Scientist: The target is archaeal translation initiation factor 1A: MKRKQQHKPIKHNASAEQPQFLRLPKSNEVLGIVIQRLANKHFYVKCSDGKVRLCRMPGSFKFKKMWVRENSIVIVEIPPIQGNIKGEIVYSYNDVGKSKLEERKLLDFVNLL

The starting minibinder is: SRADDVRNMRRFIRRIEAGQMERDDAIPIIGAYAGDMSQELDEAEAEAAAAGPGALSPEERRLERELRRLIRRLRRIRRRLIAQ

The two are predicted to dock like this:
Amino acid sequence: MKRKQQHKPIKHNASAEQPQFLRLPKSNEVLGIVIQRLANKHFYVKCSDGKVRLCRMPGSFKFKKMWVRENSIVIVEIPPIQGNIKGEIVYSYNDVGKSKLEERKLLDFVNLL
Amino acid sequence: SRADDVRNMRRFIRRIEAGQMERDDAIPIIGAYAGDMSQELDEAEAEAAAAGPGALSPEERRLERELRRLIRRLRRIRRRLIAQ
């Protein structure tokens, strides 16, 4: 197995400390692929649990410099209300992260589009 | 911007009309999109009314009217999909 490793202080996150491990969805999160940008910084996202969601992008520069565009692979946080149809984008993968997800066979849901 | 909103909503409608979205996916997403945009326009209209005459430029008013037309079209599409 060939392992790619990039040693940079900050790569996808405005945080002062960015781990060099692969960010995976928590229990209240799913993977998704962005299908289209919609009005009001909303995105139509196909998610790994088989659902499509209207997802918001965070509007602030708190600790994130996220570039979310069509075909981005993202993590979607499922809200406690209307979580079957809505979500919040909390992370966007770069090419290295997408390759690692593919190696772990976590992107098979993308082929069902 | 409201111009981006119009462009994005038109593109979304074209995607549906081209058959690029499953019926069962489209019905709830159209509802949520139309509802969220309608609420945002209602809030913007209330804010403009509180600010007084001339708060919105003629171009902004035109774009908001177009968005409301597109929202009505989305809701008609949703009704047709449900009726199938």

Colleague: All structures and outcomes here are computed, with each effect judged from a predicted interface and nothing measured in a lab.

Scientist: The first step is Ala32Arg, in the binder's second helix. The alanine only grazes the target's Leu54 and Lys86. What does arginine do?

Colleague: It causes a large predicted loss, so the starting design remains the reference. Arg32 rests against both residues, bringing its positive charge close to Lys86, and the binder's Asp36 loses its salt bridge to that lysine. Bulk and charge repulsion probably both count against it.

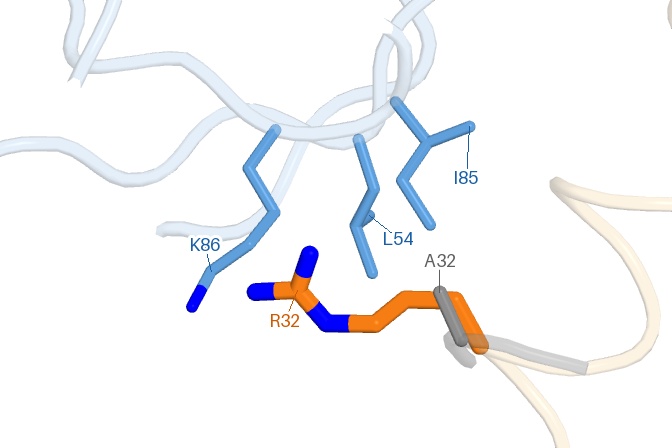
Ala32Arg near the target's Leu54, Ile85 and Lys86, with the old side chain gray, the new one orange and target residues blue. Only one of the repeated predictions is pictured each time, with dashes for its possible hydrogen bonds; the discussion ignores those that don't recur across predictions.

Scientist: What about Asn8Phe, in the first helix? The asparagine lies against the target's Leu38 and makes a backbone hydrogen bond with Gln36.

Colleague: The modelled interface improves, and this becomes the reference. Phe8 spreads across the target's Arg37, Leu38 and Ala39, while the binder's Tyr33 picks up Leu54. The hydrogen bond drops out, but a broad nonpolar ring seems to cover this stretch of strand better than a small amide.

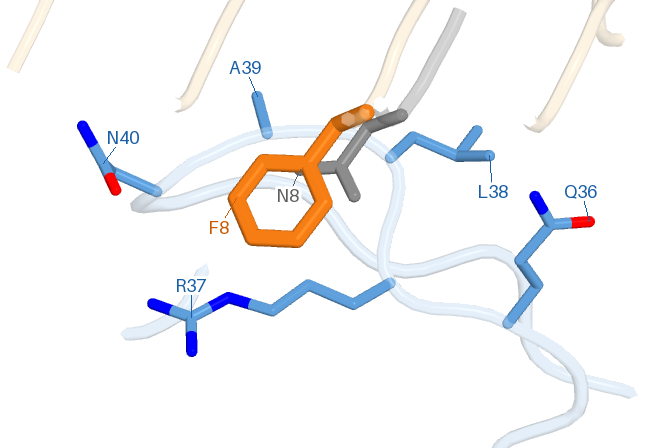
Asn8Phe beside the target's strand from Gln36 to Ala39, with Asn40.

Scientist: Asp25, in the second helix, sits against the target's Val52. How does Asp25Met fare?

Colleague: It is a much poorer predicted binder, so aspartate stays. Methionine still touches Val52 but finds no new partner, and the binder's Arg15 loses its packing against Gln36. The contacts don't explain a loss this large, though the negative charge may be useful against such a basic target.

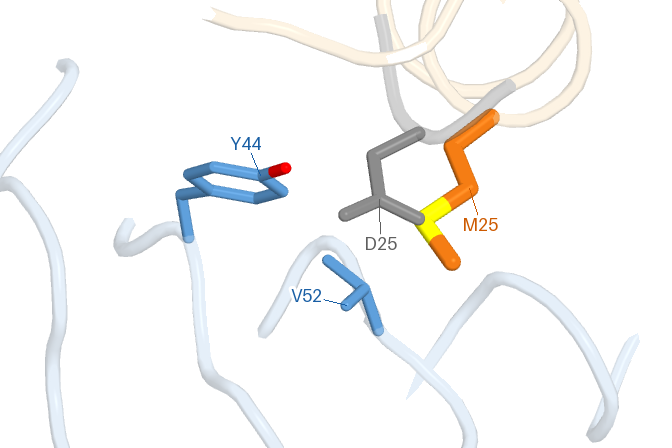
Asp25Met with the target's Tyr44 and Val52.

Scientist: Phe12, in the first helix, contacts the target's Gln36 and Leu38. What happens with Phe12His?

Colleague: The modelled interface deteriorates sharply, and phenylalanine is kept. His12 touches Leu38 and Tyr44 and even hydrogen-bonds to the tyrosine, while the binder's Tyr33 moves its hydrogen bond from the backbone of Leu38 to that of Ala39. A smaller, polar ring is probably a poor partner for the greasy leucine, and the new bond doesn't compensate.

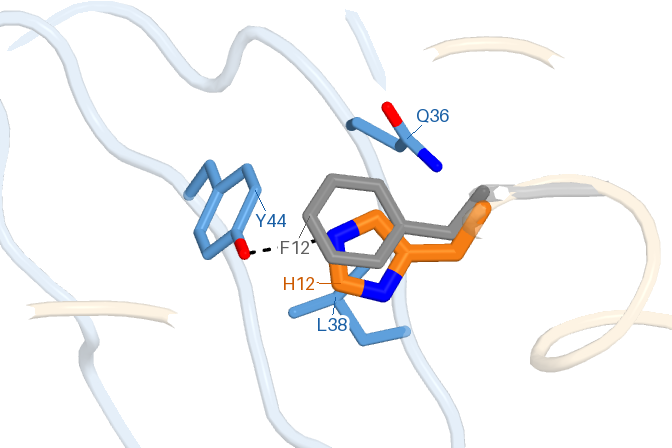
Phe12His among the target's Gln36, Leu38 and Tyr44.

Scientist: Ile29, in the second helix, lies along the target's Val52, Arg53 and Leu54. Does Ile29Leu matter?

Colleague: It is expected to enhance affinity, and it joins Phe8 in the reference. Leu29 meets the target's Tyr44, Leu54 and Ile85. Nearby, the binder's Asp36 gains contact with Leu54, though Tyr33 loses it. The two side chains are isomers, so the likely cause is shape: branching farther from the backbone may fit this hydrophobic patch better.

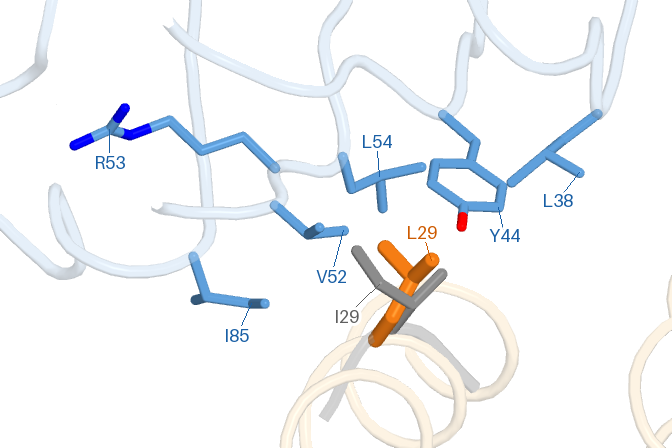
Ile29Leu with the target's Tyr44, Val52, Leu54 and Ile85.

Scientist: Arg15, in the first helix, hydrogen-bonds to the target's Gln36. What comes of Arg15Tyr?

Colleague: That variant is far less likely to bind, by the model, and is dropped. It has no reliable placement on the target, so there are no new contacts to read. Presumably a rigid ring cannot reproduce the reach and hydrogen-bonding geometry of arginine.

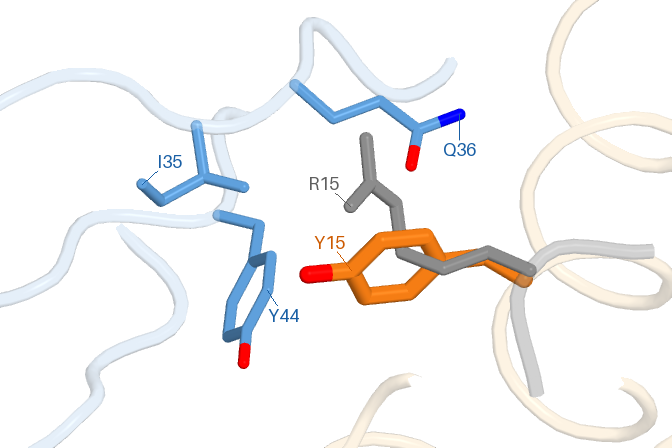
Arg15Tyr near the target's Ile35, Gln36 and Tyr44.

Scientist: Tyr33, in the second helix, both leans on the target's Leu38 and hydrogen-bonds to its backbone. And Tyr33Gln?

Colleague: A large predicted loss, leaving the reference unchanged. The model cannot settle on a bound arrangement. Glutamine can form hydrogen bonds too, but it is shorter and lacks the ring, so it probably can't cover the leucine and reach its backbone at once.

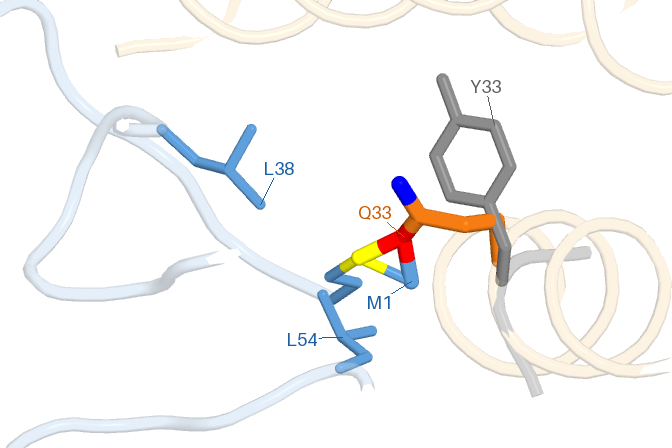
Tyr33Gln with the target's Leu38 and Leu54.

Scientist: Asp36, in the binder's second helix, touches the target's Leu54 and forms a salt bridge with Lys86. What does Asp36Phe do?

Colleague: It makes a better predicted binder and is carried forward. Phe36 settles against the target's Ala39, His42 and Leu54. Elsewhere, the binder's Phe12 shifts from Gln36 to Tyr44, Asp25 gains a salt bridge to Lys46, and Phe8 gains a backbone hydrogen bond with Gln36. Covering this largely nonpolar patch appears to be worth more than the Lys86 ion pair.

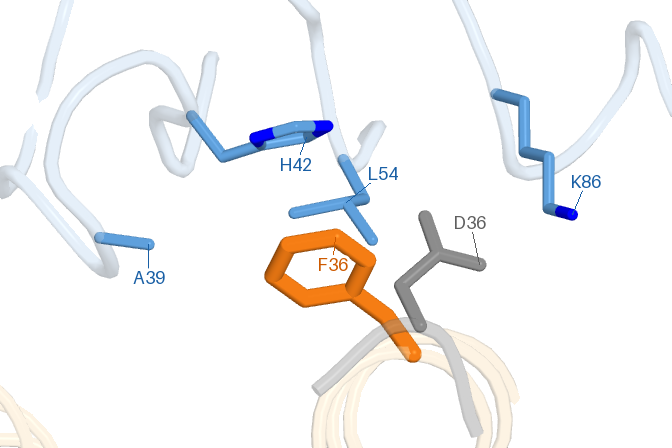
Asp36Phe with the target's Ala39, His42, Leu54 and Lys86.

Scientist: Arg11, in the first helix, lies against the target's Gln36 and makes a salt bridge with Glu70, in a loop. How about Arg11Lys?

Colleague: The prediction is essentially unchanged, so the reference keeps arginine. Lysine preserves both interactions, which suggests that either long, positive side chain will serve.

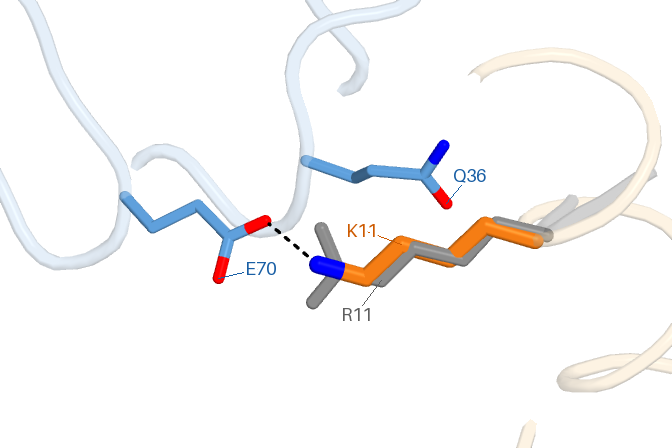
Arg11Lys beside the target's Gln36 and Glu70.

Scientist: In the present reference, Ala32 rests on the target's Leu54. What is the effect of Ala32Ile?

Colleague: It is expected to reduce affinity greatly, and alanine stays. No dependable pose emerges. Isoleucine carries no charge, so the trouble with arginine may not have been repulsion alone. The helix probably lies too close to the target here for a bulky side chain.

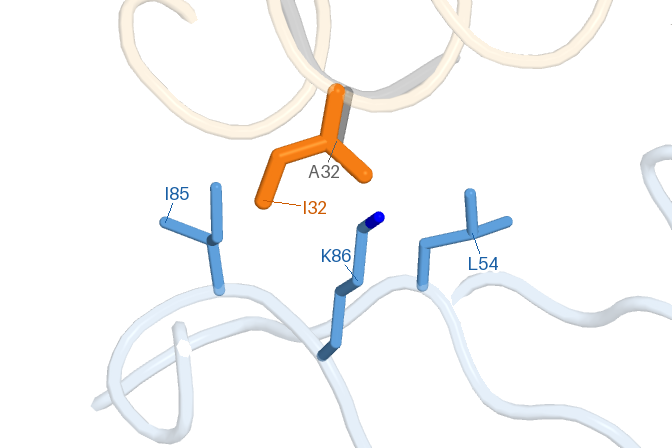
Ala32Ile, overlaid on the reference pose, with the target's Leu54, Ile85 and Lys86.

Scientist: Met21, in the loop between the binder's first two helices, contacts the target's Tyr44. What about Met21Gln?

Colleague: It is a far poorer predicted binder and isn't kept. Gln21 still touches Tyr44 and adds a hydrogen bond to it. The side chains are similar in length, so the likely difference is polarity: methionine suits an aromatic neighbor, whereas an amide must shed bound water to sit there.

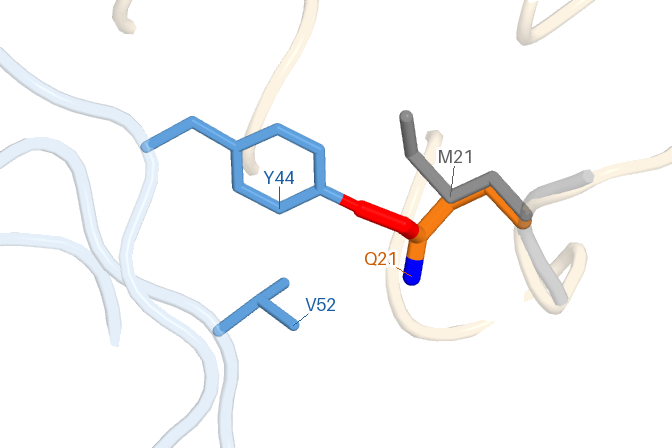
Met21Gln with the target's Tyr44 and Val52.

Scientist: Phe12 now spans the target's Leu38 and Tyr44. How does Phe12Gln do?

Colleague: The predicted loss is large, and the complex becomes too uncertain to describe, so phenylalanine remains. As with histidine, a smaller, polar side chain seems unable to replace the nonpolar ring between those residues.

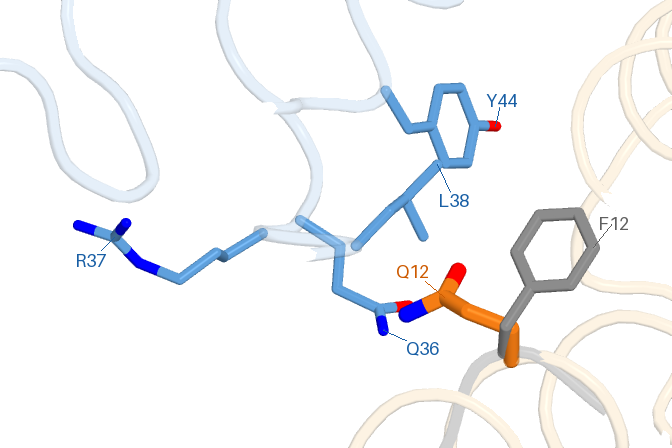
Phe12Gln, overlaid on the reference pose, with the target's Gln36, Arg37, Leu38 and Tyr44.

Scientist: And Phe12Tyr, at that same spot against the target's Leu38 and Tyr44?

Colleague: It too is much less likely to bind, by the model, and is set aside. There is no trustworthy pose to inspect. Tyrosine adds only a hydroxyl, so being aromatic isn't enough. Taken with histidine and glutamine, this suggests a snug site that tolerates polar groups badly.

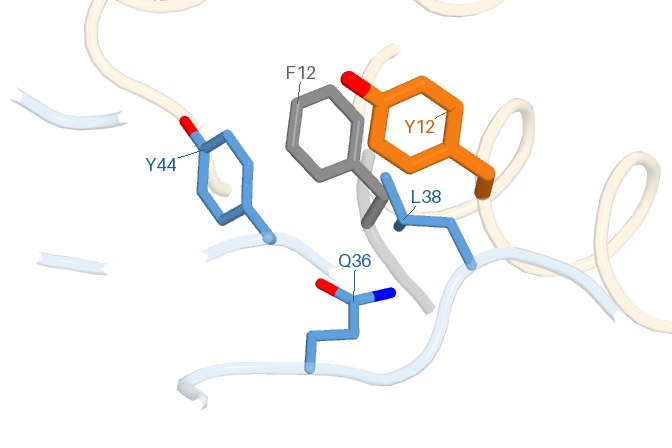
Phe12Tyr among the target's Gln36, Leu38 and Tyr44.

Scientist: What happens with Ala32Gly, which removes the methyl group resting on the target's Leu54?

Colleague: The modelled interface deteriorates severely, with no convincing docked arrangement, and the reference holds. Glycine gives up that contact and tends to destabilize helices. Since arginine and isoleucine also lose, the position seems to need something small that still touches the leucine and supports the helix.

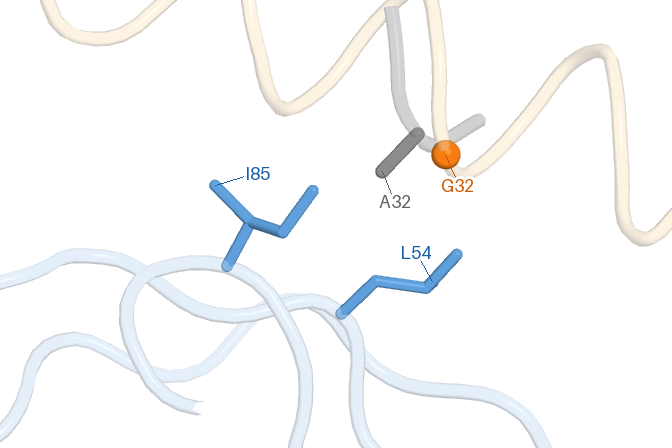
Ala32Gly with the target's Leu54 and Ile85.

Scientist: Arg11 still touches the target's Gln36 and pairs with Glu70. What does Arg11Gln do?

Colleague: Predicted binding stays about level, so arginine is retained. Gln11 keeps the Gln36 contact and replaces the salt bridge with a hydrogen bond to Glu70. The charge therefore looks dispensable, as arginine, lysine and glutamine can all offer the glutamate a polar partner.

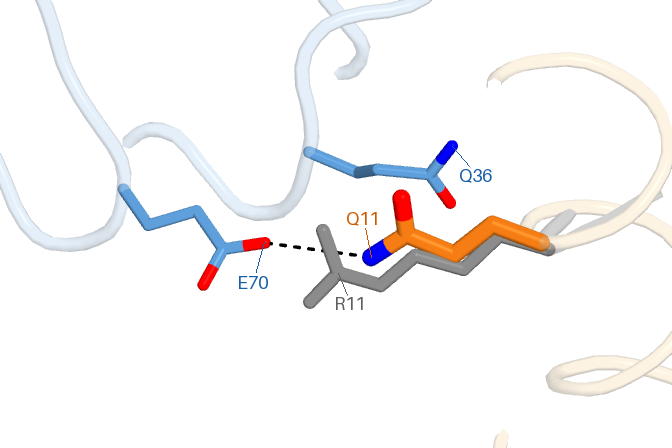
Arg11Gln beside the target's Gln36 and Glu70.

Scientist: The binder's Phe36 covers the target's Ala39, His42 and Leu54. How does Phe36Trp compare?

Colleague: It is expected to reduce affinity substantially, so phenylalanine stays. Trp36 touches the same residues, but farther along the helix, Pro28 loses the target's Ile85 and Leu29 loses Val52. The larger ring may wedge the helix away from those contacts. Phenylalanine seems to supply the cover that aspartate lacked without that cost.

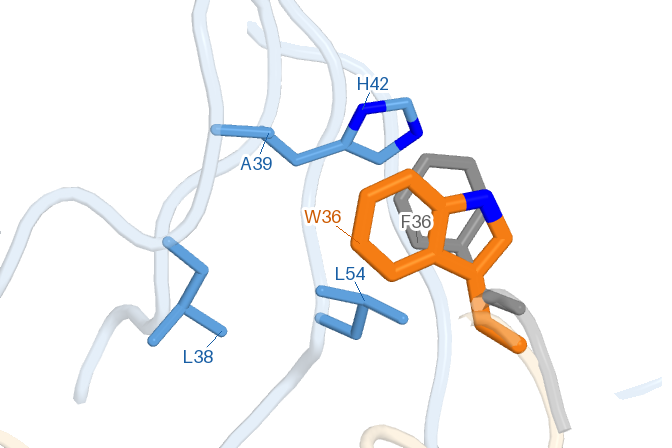
Phe36Trp with the target's Leu38, Ala39, His42 and Leu54.

Scientist: Which design is best overall?

Colleague: The one carrying Asn8Phe, Ile29Leu and Asp36Phe. It is a far better predicted binder than the start, with a confidently modelled interface.

Its sequence is: SRADDVRFMRRFIRRIEAGQMERDDAIPLIGAYAGFMSQELDEAEAEAAAAGPGALSPEERRLERELRRLIRRLRRIRRRLIAQ

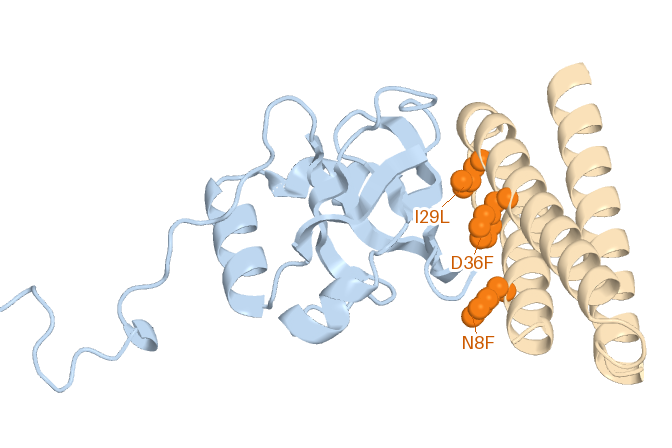
The final complex, with the target pale blue, the binder pale orange and side chains that differ from the start as orange spheres.

Scientist: So what does this target want from a binder?

Colleague: The predictions favor closely fitted nonpolar side chains over the target's strands, around Leu38, Tyr44, Val52 and Leu54. On the binder, that means phenylalanine at 8, 12 and 36, leucine at 29, methionine at 21 and a small alanine at 32.

They also favor particular polar contacts: the binder's Tyr33 to the backbone of Leu38, Arg15 to Gln36, and Asp25 to Lys46. Position 11, facing the target's Glu70, is more forgiving and accepts arginine, lysine or glutamine.

The predictions argue against polar replacements at 12 or 21, even when they add a hydrogen bond, and against giving up the ring at 33, the arginine at 15 or the acid at 25. Size matters as well: avoid tryptophan at 36, and either bulk or glycine at 32.